# Substitutions in a nanobody modelled against a Jeotgalibaca RNase H domain

The target, an RNase H type-1 domain-containing protein from Jeotgalibaca (possibly one domain of it): MIRLFIDGGSNPKKQCSSIGILLINNGRQTQIGQKLANYVDNHQAEYLALIKSLELLIENELTEQLILCHSDSKMLVDAVNKHYTSNDKYKYLLEKLLSLLQHFSNFHLKWISEKENRGAHELAKQALYSK

The starting nanobody, a VHH of 113 residues: QVQLVESGGGLVQPGRSLRLSCAASGYTLSRSGMAWYRQAPGKQRELVASIVGRGFTDYADSVKGRFTISRDNGKNTVYLQMNSLKPEDTAVYYCNVGSLDYWGQGTQVTVSS

Predicted structure:
């Protein structure tokens, strides 16, 4: 079983964005904080955090396991579980996510509070201001 | 800095083929997620093909069997082979690094008699 925590960071004033990923596999943690090449809004950063997470899991051939993914973004969780967003701005990202998800046998995305997502949040925050 | 340079677009007749290239610098493509998107006039950008990991690929239904995405890690380049082109394939084609949301300038493909 894999536990996955994701968060996006975005600072419109400084025009920077980031993602944070905490992946727990049999007690082993992988922590990723990554500054994005371009500014994106906070919702786009949330999508990109999940995209990166799925790509890493595919890369490491971990798609056949039970994966419990946690996000504090209701918009992301709703869009992925419904396979639909009415906001044209995010459709291209949702298309990418749904394409990646076809490779997974047992993937679940659950909403959690920001308080419960501190690990991924801190990774995104630290990366947001990195060089 | 990440830099993506698309090439290989042009004007072709229906039924013909084109091969698009996307060369990356400032980012290593091996095992990373890359995608081709396209945007026709007045339409939303749509995912065409993607490649991730050791060569896991996905295609839009409209291009399955006609288009092939591939990657040459030695040249840090992703390709889109487009066979049996149709007028509805007319669009600007963009390559994209998925997890960075970075885009090239695009290359125009026009399929017309």
């Amino acid at each position: 079983m894999i536990r996955l925590f994701i968060d996006g960071g975005s600072n419109p004033k400084k025009q920077c964005s980031s993602i944070g990923i905490l992946l727990i596999n049999n007690g082993r943690q992988t922590q990723i904080g990554q500054k994005l090449a371009n500014y994106v809004d906070n919702h786009q950063a949330e999508y990109l955090a999940l995209i990166k997470s799925l790509e890493l899991l595919i890369e490491n051939e971990l798609t056949e396991q039970l994966i419990l993914c946690h996000s504090d973004s209701k918009m992301l969780v709703d869009a992925v579980n419904k396979h639909y967003t009415s906001n044209d701005k995010y459709k291209y990202l949702l298309e990418k996510l749904l394409s990646l998800l076809q490779h997974f046998s047992n993937f679940h995305l659950k909403w959690i509070s920001e308080k419960e997502n501190r690990g991924a949040h801190e990774l995104a925050k630290q990366a947001l201001y990195s060089k | 800095q990440v830099q993506l340079v698309e090439s290989g677009g042009g004007l072709v007749q229906p039924g013909r083929s084109l091969r698009l290239s996307c060369a990356a610098s400032g980012y290593t493509l091996s095992r990373s997620g890359m995608a081709w998107y396209r945007q026709a006039p007045g339409k939303q950008r749509e995912l065409v093909a993607s490649i991730v990991g050791r060569g896991f690929t996905d295609y839009a239904d409209s291009v399955k069997g006609r288009f092939t995405i591939s990657r040459d890690n030695g040249k840090n380049t992703v390709y889109l082979q487009m066979n049996s082109l149709k007028p509805e394939d007319t669009a600007v084609y963009y390559c994209n690094v998925g997890s960075l949301d970075y885009w090239g300038q695009g290359t125009q493909v026009t399929v017309s008699s």

The site lay mainly on two helical stretches of the target, Leu48 to Glu59 and Asp88 to His103. Target Gln34, on a strand, and loop residues including Leu36, Ala37, Asn38 and Glu61 bordered it. Numbering runs sequentially along each chain and follows no antibody scheme.

Every structure and every effect on binding here came from a prediction model, and none was measured. Each variant was compared with the parent sequence, the best design up to that point.

## Arg54Lys

Arg54, in the binder's CDR2, formed a salt bridge with target Glu61. With lysine there, the variant ranked far lower, and the model found no reliable pose. The positive charge was retained, so arginine's reach or broader hydrogen bonding may have mattered in this background.

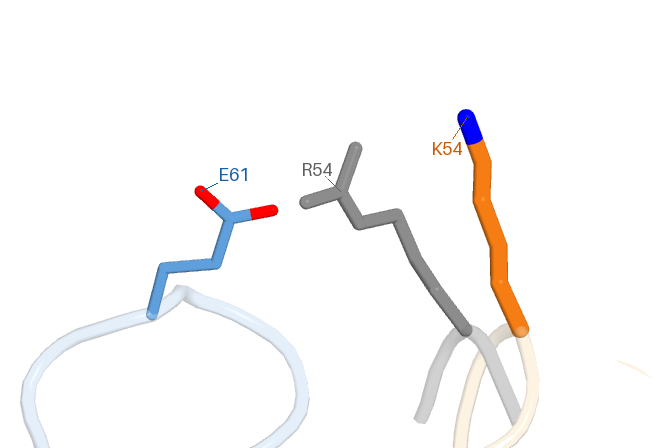
Arg54Lys near target Glu61, overlaid on the parent's pose, with the old side chain gray, the new one orange and target residues blue. Here and below, any dashes link polar atoms that lie close in one sampled model; the description keeps to bonds found in a majority of the models.

## Val52Ser

Val52, also in CDR2, rested against target Glu55 and Ile58. Serine in its place was predicted to be strongly deleterious. No convincing complex emerged, plausibly because a small hydroxyl side chain could not cover the nonpolar Ile58.

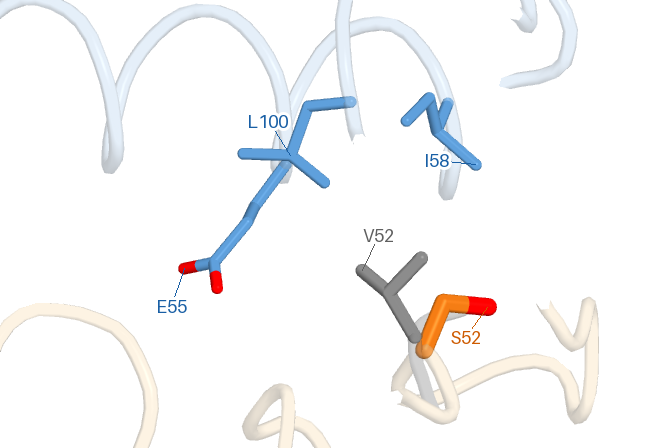
Val52Ser with target Glu55, Ile58 and Leu100.

## Val52Gln

The same valine, against target Glu55 and Ile58, next became glutamine. This variant was far inferior by the score, and its placement was uncertain. Taken with serine, it suggested that the spot needed nonpolar character, which extra length could not replace.

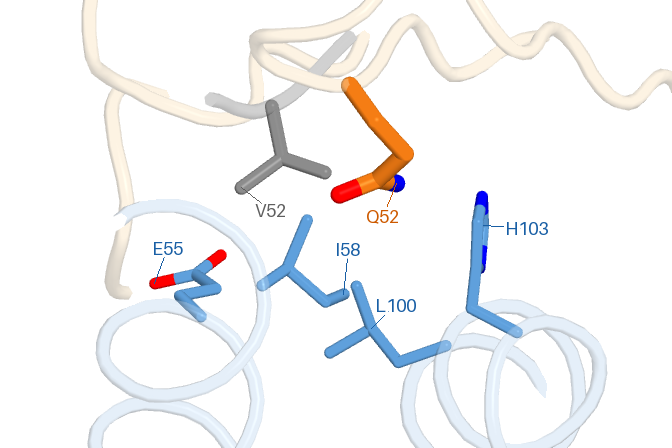
Val52Gln with target Glu55, Ile58, Leu100 and His103.

## Gly98Ala

Gly98, in CDR3, only grazed target Leu48 and Ile51. Changing it to alanine was predicted to be neutral, and glycine stayed. The added methyl group met target Lys96, so there was apparently room for it but little to gain.

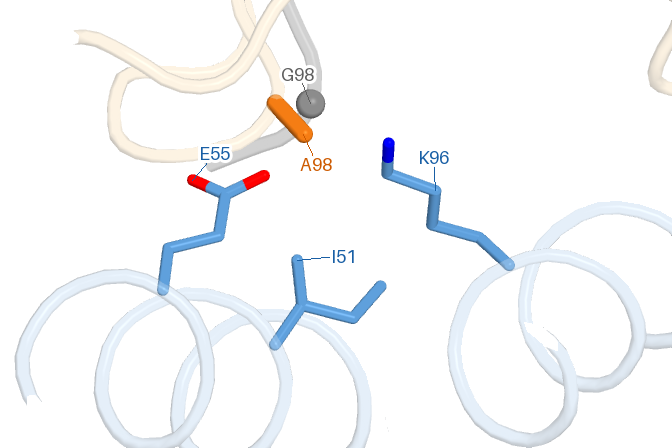
Gly98Ala with target Ile51, Glu55 and Lys96.

## Ser50Arg/Leu100Arg/Asp101Gln

Binder Ser50, in CDR2, lightly touched target Lys96 and Ser99, while CDR3's Leu100 brushed target Gln34, Leu36 and Ala37. Binder Asp101 lay against target Val40, Leu48 and Tyr92, hydrogen bonding to the tyrosine.

The triple variant ranked far worse and had no dependable pose. Adding two positive charges and removing a negative one may have suited this lysine-bearing surface poorly, though no single substitution could be blamed.

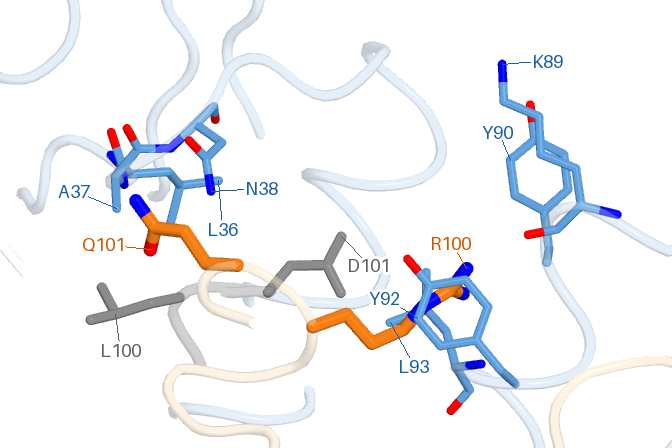
Leu100Arg/Asp101Gln on the parent's pose, with target residues including Leu36, Ala37, Asn38 and Tyr92.

## Phe56Arg/Asp58Tyr/Asp101Glu

In CDR2, Phe56 contacted target Ile58 and His103, and Asp58 hydrogen bonded to target Ser99 and His103. Binder Asp101 still held target Tyr92. The variant was predicted to bind much more tightly and became the parent sequence.

Arg56 lay along target His103, and Tyr58 covered target Ser99 and Gln102. Glu101 touched target Leu36 and hydrogen bonded to Gln34, to the backbone of Ala37 and, through its own backbone, to Asn38. Nearby, the backbone of binder Thr57 bonded to target Gln102, and binder Leu100 settled on target Tyr92. Glutamate's extra reach and tyrosine's broad ring could both have helped, but their contributions were not separated.

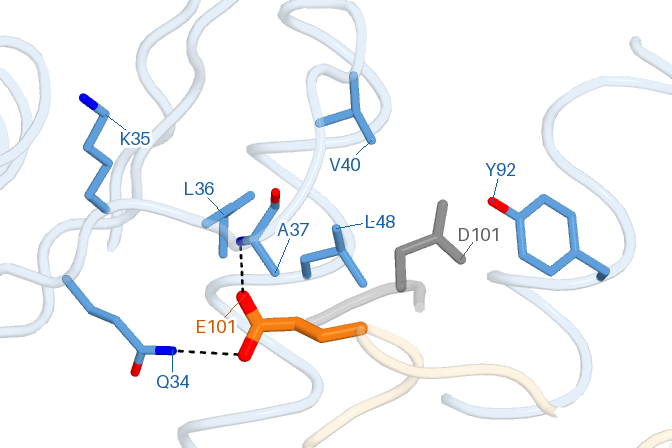
Asp101Glu with target residues including Gln34, Leu36, Ala37 and Tyr92.

## Gly53Phe/Thr57Ser/Tyr58His

Within CDR2, Gly53 skimmed target Ile58 and Glu59, Thr57 bonded to target Gln102, and Tyr58 covered target Ser99 and Gln102. The variant ranked lower.

The pose shifted, leaving Phe53 and Ser57 without stable contacts and His58 on target Ser99 alone. New hydrogen bonds formed to target His103 and Tyr92, but binder Val52 and Leu100 lost packing, which probably outweighed them.

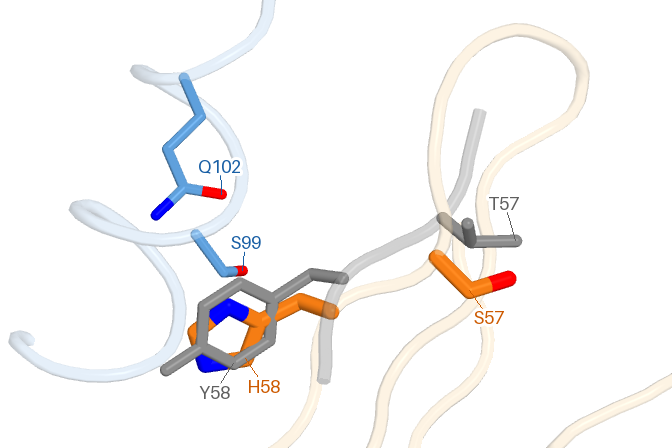
Tyr58His/Thr57Ser with target Ser99 and Gln102.

## Gly53Thr/Arg56Gln/Ser99Glu

Binder Gly53 sat near target Ile58 and Glu59, and Arg56 lay on target His103. Binder Ser99, in CDR3, touched target Lys52 and hydrogen bonded to Glu55. These substitutions were predicted to be highly deleterious.

The nanobody adopted a different pose, with Thr53 bonding to target Glu95 and Gln56 to target Asp88 and Lys91. Glu99 ended up close to target Glu55, so repulsion may have contributed.

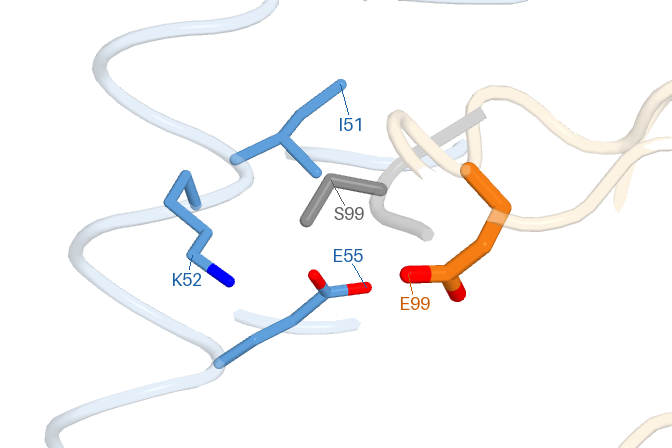
Ser99Glu with target Ile51, Lys52 and Glu55.

## Val52Trp/Arg54Asn/Tyr58Thr

Binder Val52 nestled among target Glu55, Ile58 and Leu100, Arg54 paired with target Glu61, and Tyr58 covered target Ser99 and Gln102. The variant ranked far worse, with no trustworthy pose. Crowding by tryptophan, the missing charge and the missing ring were all plausible causes.

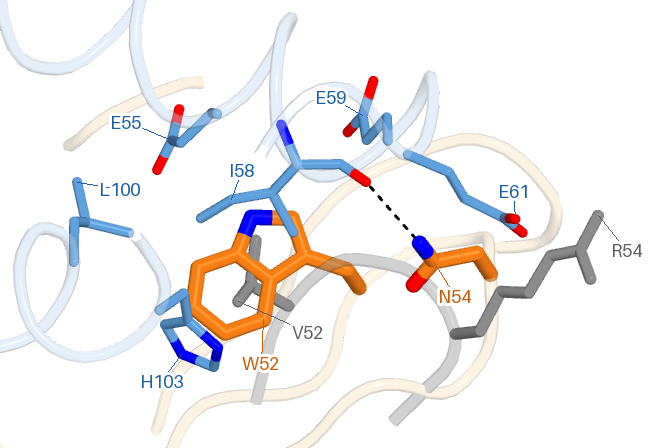
Val52Trp/Arg54Asn with target residues including Glu55, Ile58, Glu61 and Leu100.

## Ala35Glu

Ala35, in CDR1, made only glancing contact with target Lys96. The glutamate variant was predicted to bind much more weakly and could not be placed reliably. Despite the nearby lysine, a long acid may have been too bulky here, or too close to target Glu55.

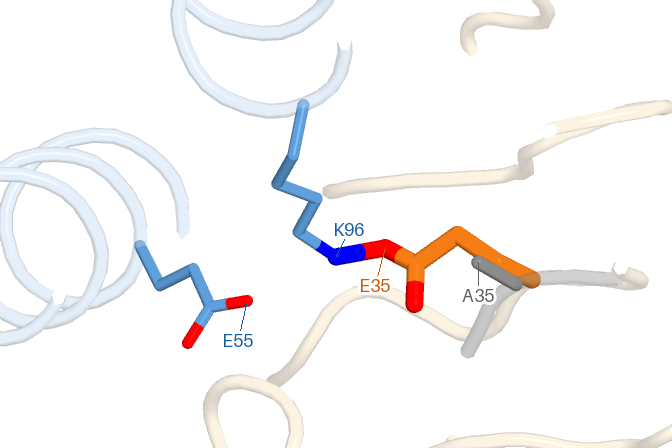
Ala35Glu with target Glu55 and Lys96.

## Gly33Val/Ser50Asp/Tyr58Phe

Gly33, in CDR1, grazed target Glu55, and binder Ser50 grazed target Lys96 and Ser99. Binder Tyr58 lay on target Ser99 and Gln102. By the score this combination was far inferior, and the complex was poorly defined. The two small residues may have had no room to grow, and the role of the tyrosine hydroxyl remained unknown.

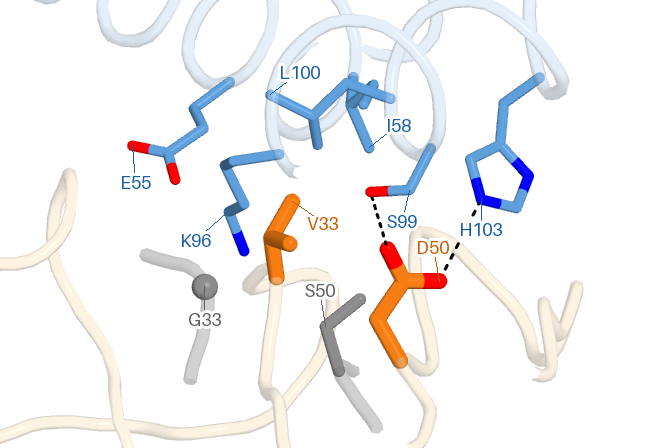
Gly33Val/Ser50Asp with target residues including Glu55, Lys96 and Ser99.

## Ser99Lys

Binder Ser99, which touched target Lys52 and bonded to Glu55, was changed to lysine alone. The variant ranked far lower and lacked a credible pose. Both charges had now fared badly here, suggesting a tight space that suited a short hydrogen-bonding side chain.

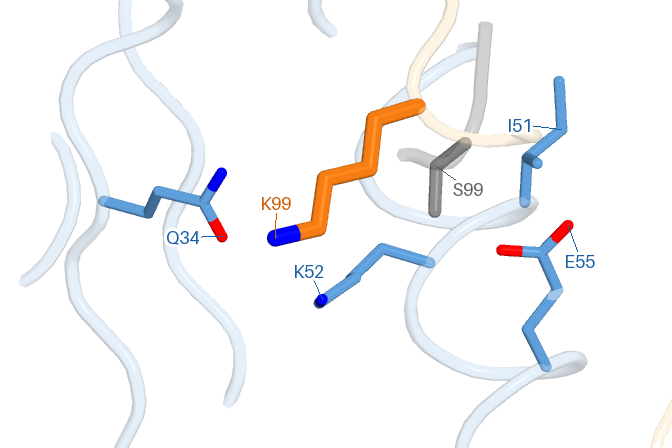
Ser99Lys on the parent's pose, with target Gln34, Ile51, Lys52 and Glu55.

## Arg31Ile/Arg56Ser/Ser99Phe

Arg31, in CDR1, just reached target Glu59. Binder Arg56 lay on target His103, and binder Ser99 bonded to target Glu55. Much weaker binding was predicted, with no settled pose. A bulky ring at 99 fitted the idea of crowding, although losing two arginines could also have mattered.

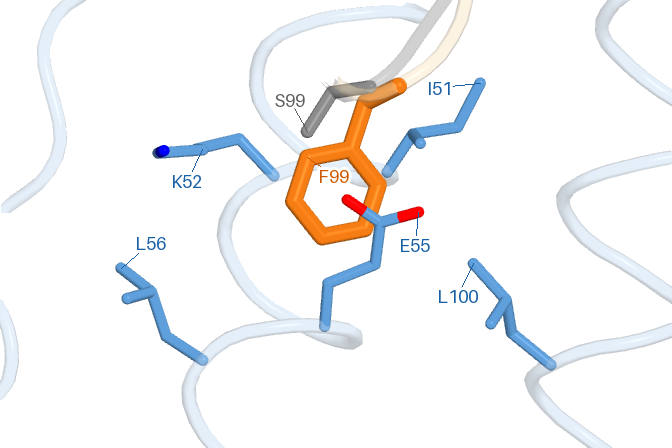
Ser99Phe on the parent's pose, with target residues including Ile51, Lys52 and Glu55.

## Tyr58Val

Binder Tyr58, lying across target Ser99 and Gln102, became valine. The substitution was predicted to be deleterious. Valine still touched both residues, but the backbone bond from binder Thr57 to target Gln102 disappeared. The larger tyrosine may have helped hold that stretch of CDR2 in place.

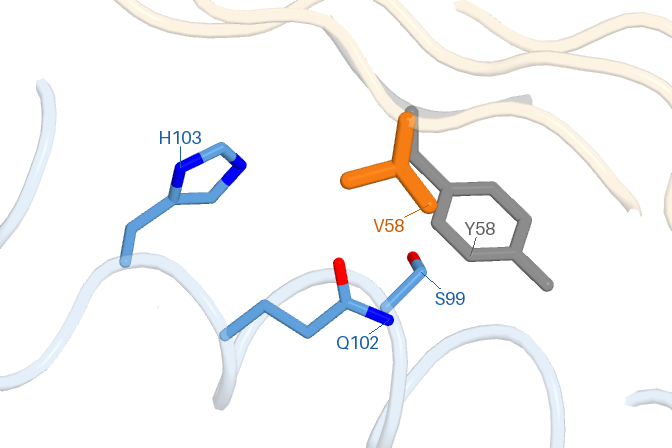
Tyr58Val with target Ser99, Gln102 and His103.

## Gly33Glu/Arg54Ser/Thr57Pro

Binder Gly33 bordered target Glu55, Arg54 paired with target Glu61, and Thr57 bonded to target Gln102. The variant ranked far worse, and no reliable arrangement was found. An acid beside Glu55, a lost salt bridge and proline's constrained backbone each offered a possible explanation.

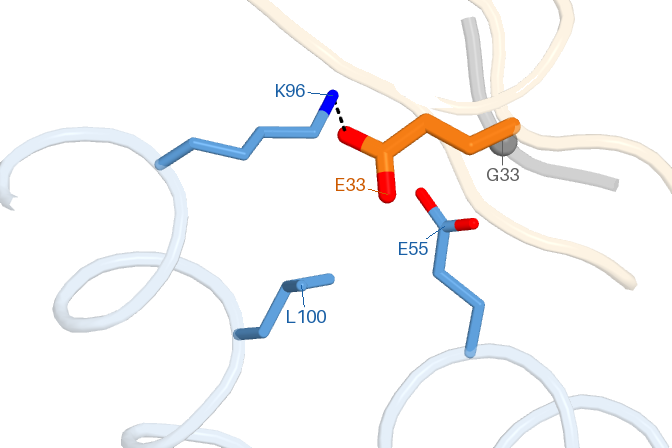
Gly33Glu with target Glu55, Lys96 and Leu100.

## Arg54Lys with Arg56, Tyr58 and Glu101

Binder Arg54, which packed against target Glu61 and formed a salt bridge with it, was again changed to lysine. This time the variant was superior by the score and became the parent sequence.

Lysine kept both interactions, so the contacts did not explain the gain. The three substitutions adopted since the earlier attempt may have secured the pose enough to accommodate it.

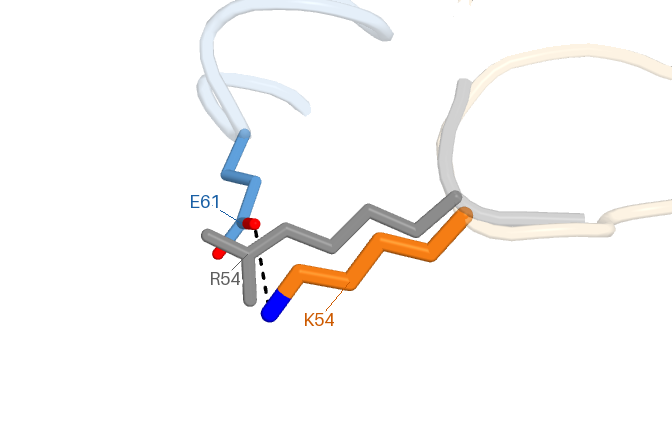
Arg54Lys with target Glu61.

## Ser50Trp/Gly53Tyr/Glu101Phe

Binder Ser50 brushed target Lys96 and Ser99, and Gly53 brushed target Ile58. Binder Glu101 hydrogen bonded to target Gln34, Ala37 and Asn38. With three aromatic replacements, the variant was predicted to bind far more weakly, and its pose was unresolved. The rings may have crowded the interface, and phenylalanine could not supply glutamate's side-chain hydrogen bonds.

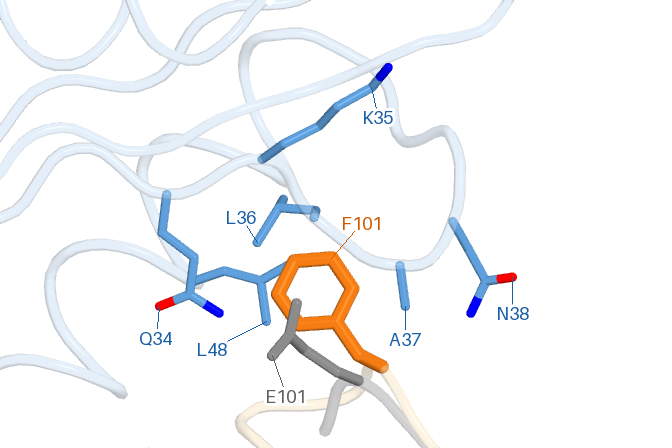
Glu101Phe on the parent's pose, with target residues including Gln34, Leu36, Ala37 and Asn38.

## Met34Ser

Met34, in the binder's CDR1, had only marginal contact with target Lys96. Serine was predicted to be beneficial and was carried forward.

Its own contact stayed marginal, but binder Arg56 gained packing on target Ile58, and Glu101 on target Lys52. Binder Arg45 left target Tyr92, Lys54 kept only its salt bridge to target Glu61, and Glu101 lost its bond to target Gln34. The benefit was probably indirect, through a small resettling of the loops.

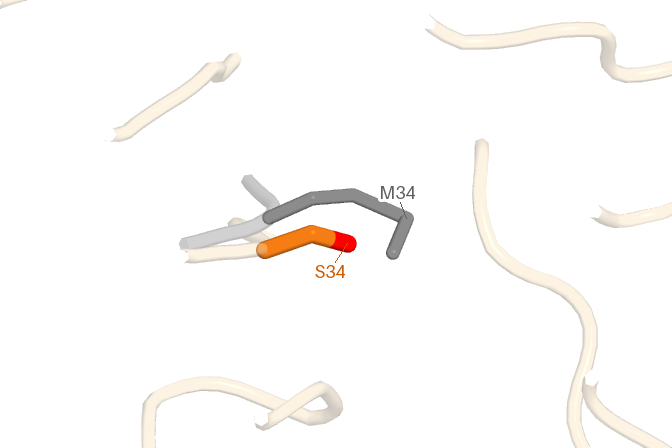
Met34Ser, with no target residue close enough to be drawn.

## What this target wants from a binder

The best design overall carried Met34Ser/Arg54Lys/Phe56Arg/Asp58Tyr/Asp101Glu. It ranked far higher than the start, with a confidently predicted interface.

Its sequence: QVQLVESGGGLVQPGRSLRLSCAASGYTLSRSGSAWYRQAPGKQRELVASIVGKGRTYYADSVKGRFTISRDNGKNTVYLQMNSLKPEDTAVYYCNVGSLEYWGQGTQVTVSS

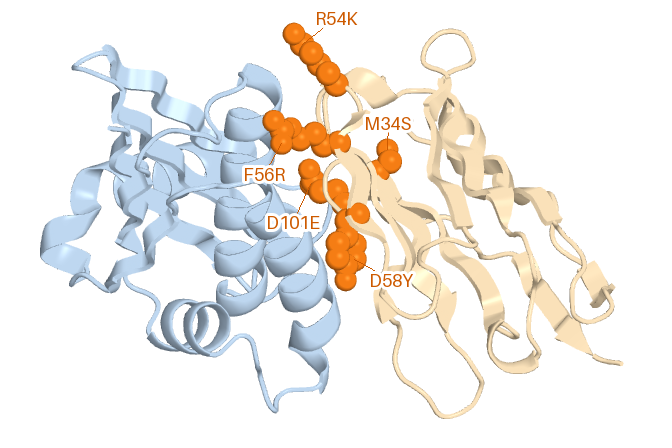
The whole final complex, with the target pale blue, the binder pale orange and side chains that differ from the start as orange spheres.

In CDR2, the predictions favored a compact nonpolar Val52 against target Glu55, Ile58 and Leu100, and a positive residue at 54 for target Glu61. Whether arginine or lysine served better depended on the background. Tyr58 was preferred over valine on target Ser99 and Gln102, with Arg56 alongside on target Ile58 and His103.

In CDR3, they favored a small Ser99 bonding to target Glu55. The binder's nonpolar Leu100 lay among target Leu48, Tyr92, Leu93 and Lys96, while Glu101 bonded to the target's Ala37–Asn38 loop and formed a salt bridge with Lys52. Framework residues Tyr37, Gln44, Leu47 and Trp103 contacted target Asp88, Tyr92 and Glu95, but were never varied.

The predictions argued against polar residues at binder position 52, long or charged ones at 99, and glutamate at 35, while serine outranked methionine at 34. Every variant that enlarged binder position 33, 50 or 53 also ranked lower, though always alongside other substitutions, so keeping those small was the more tentative preference.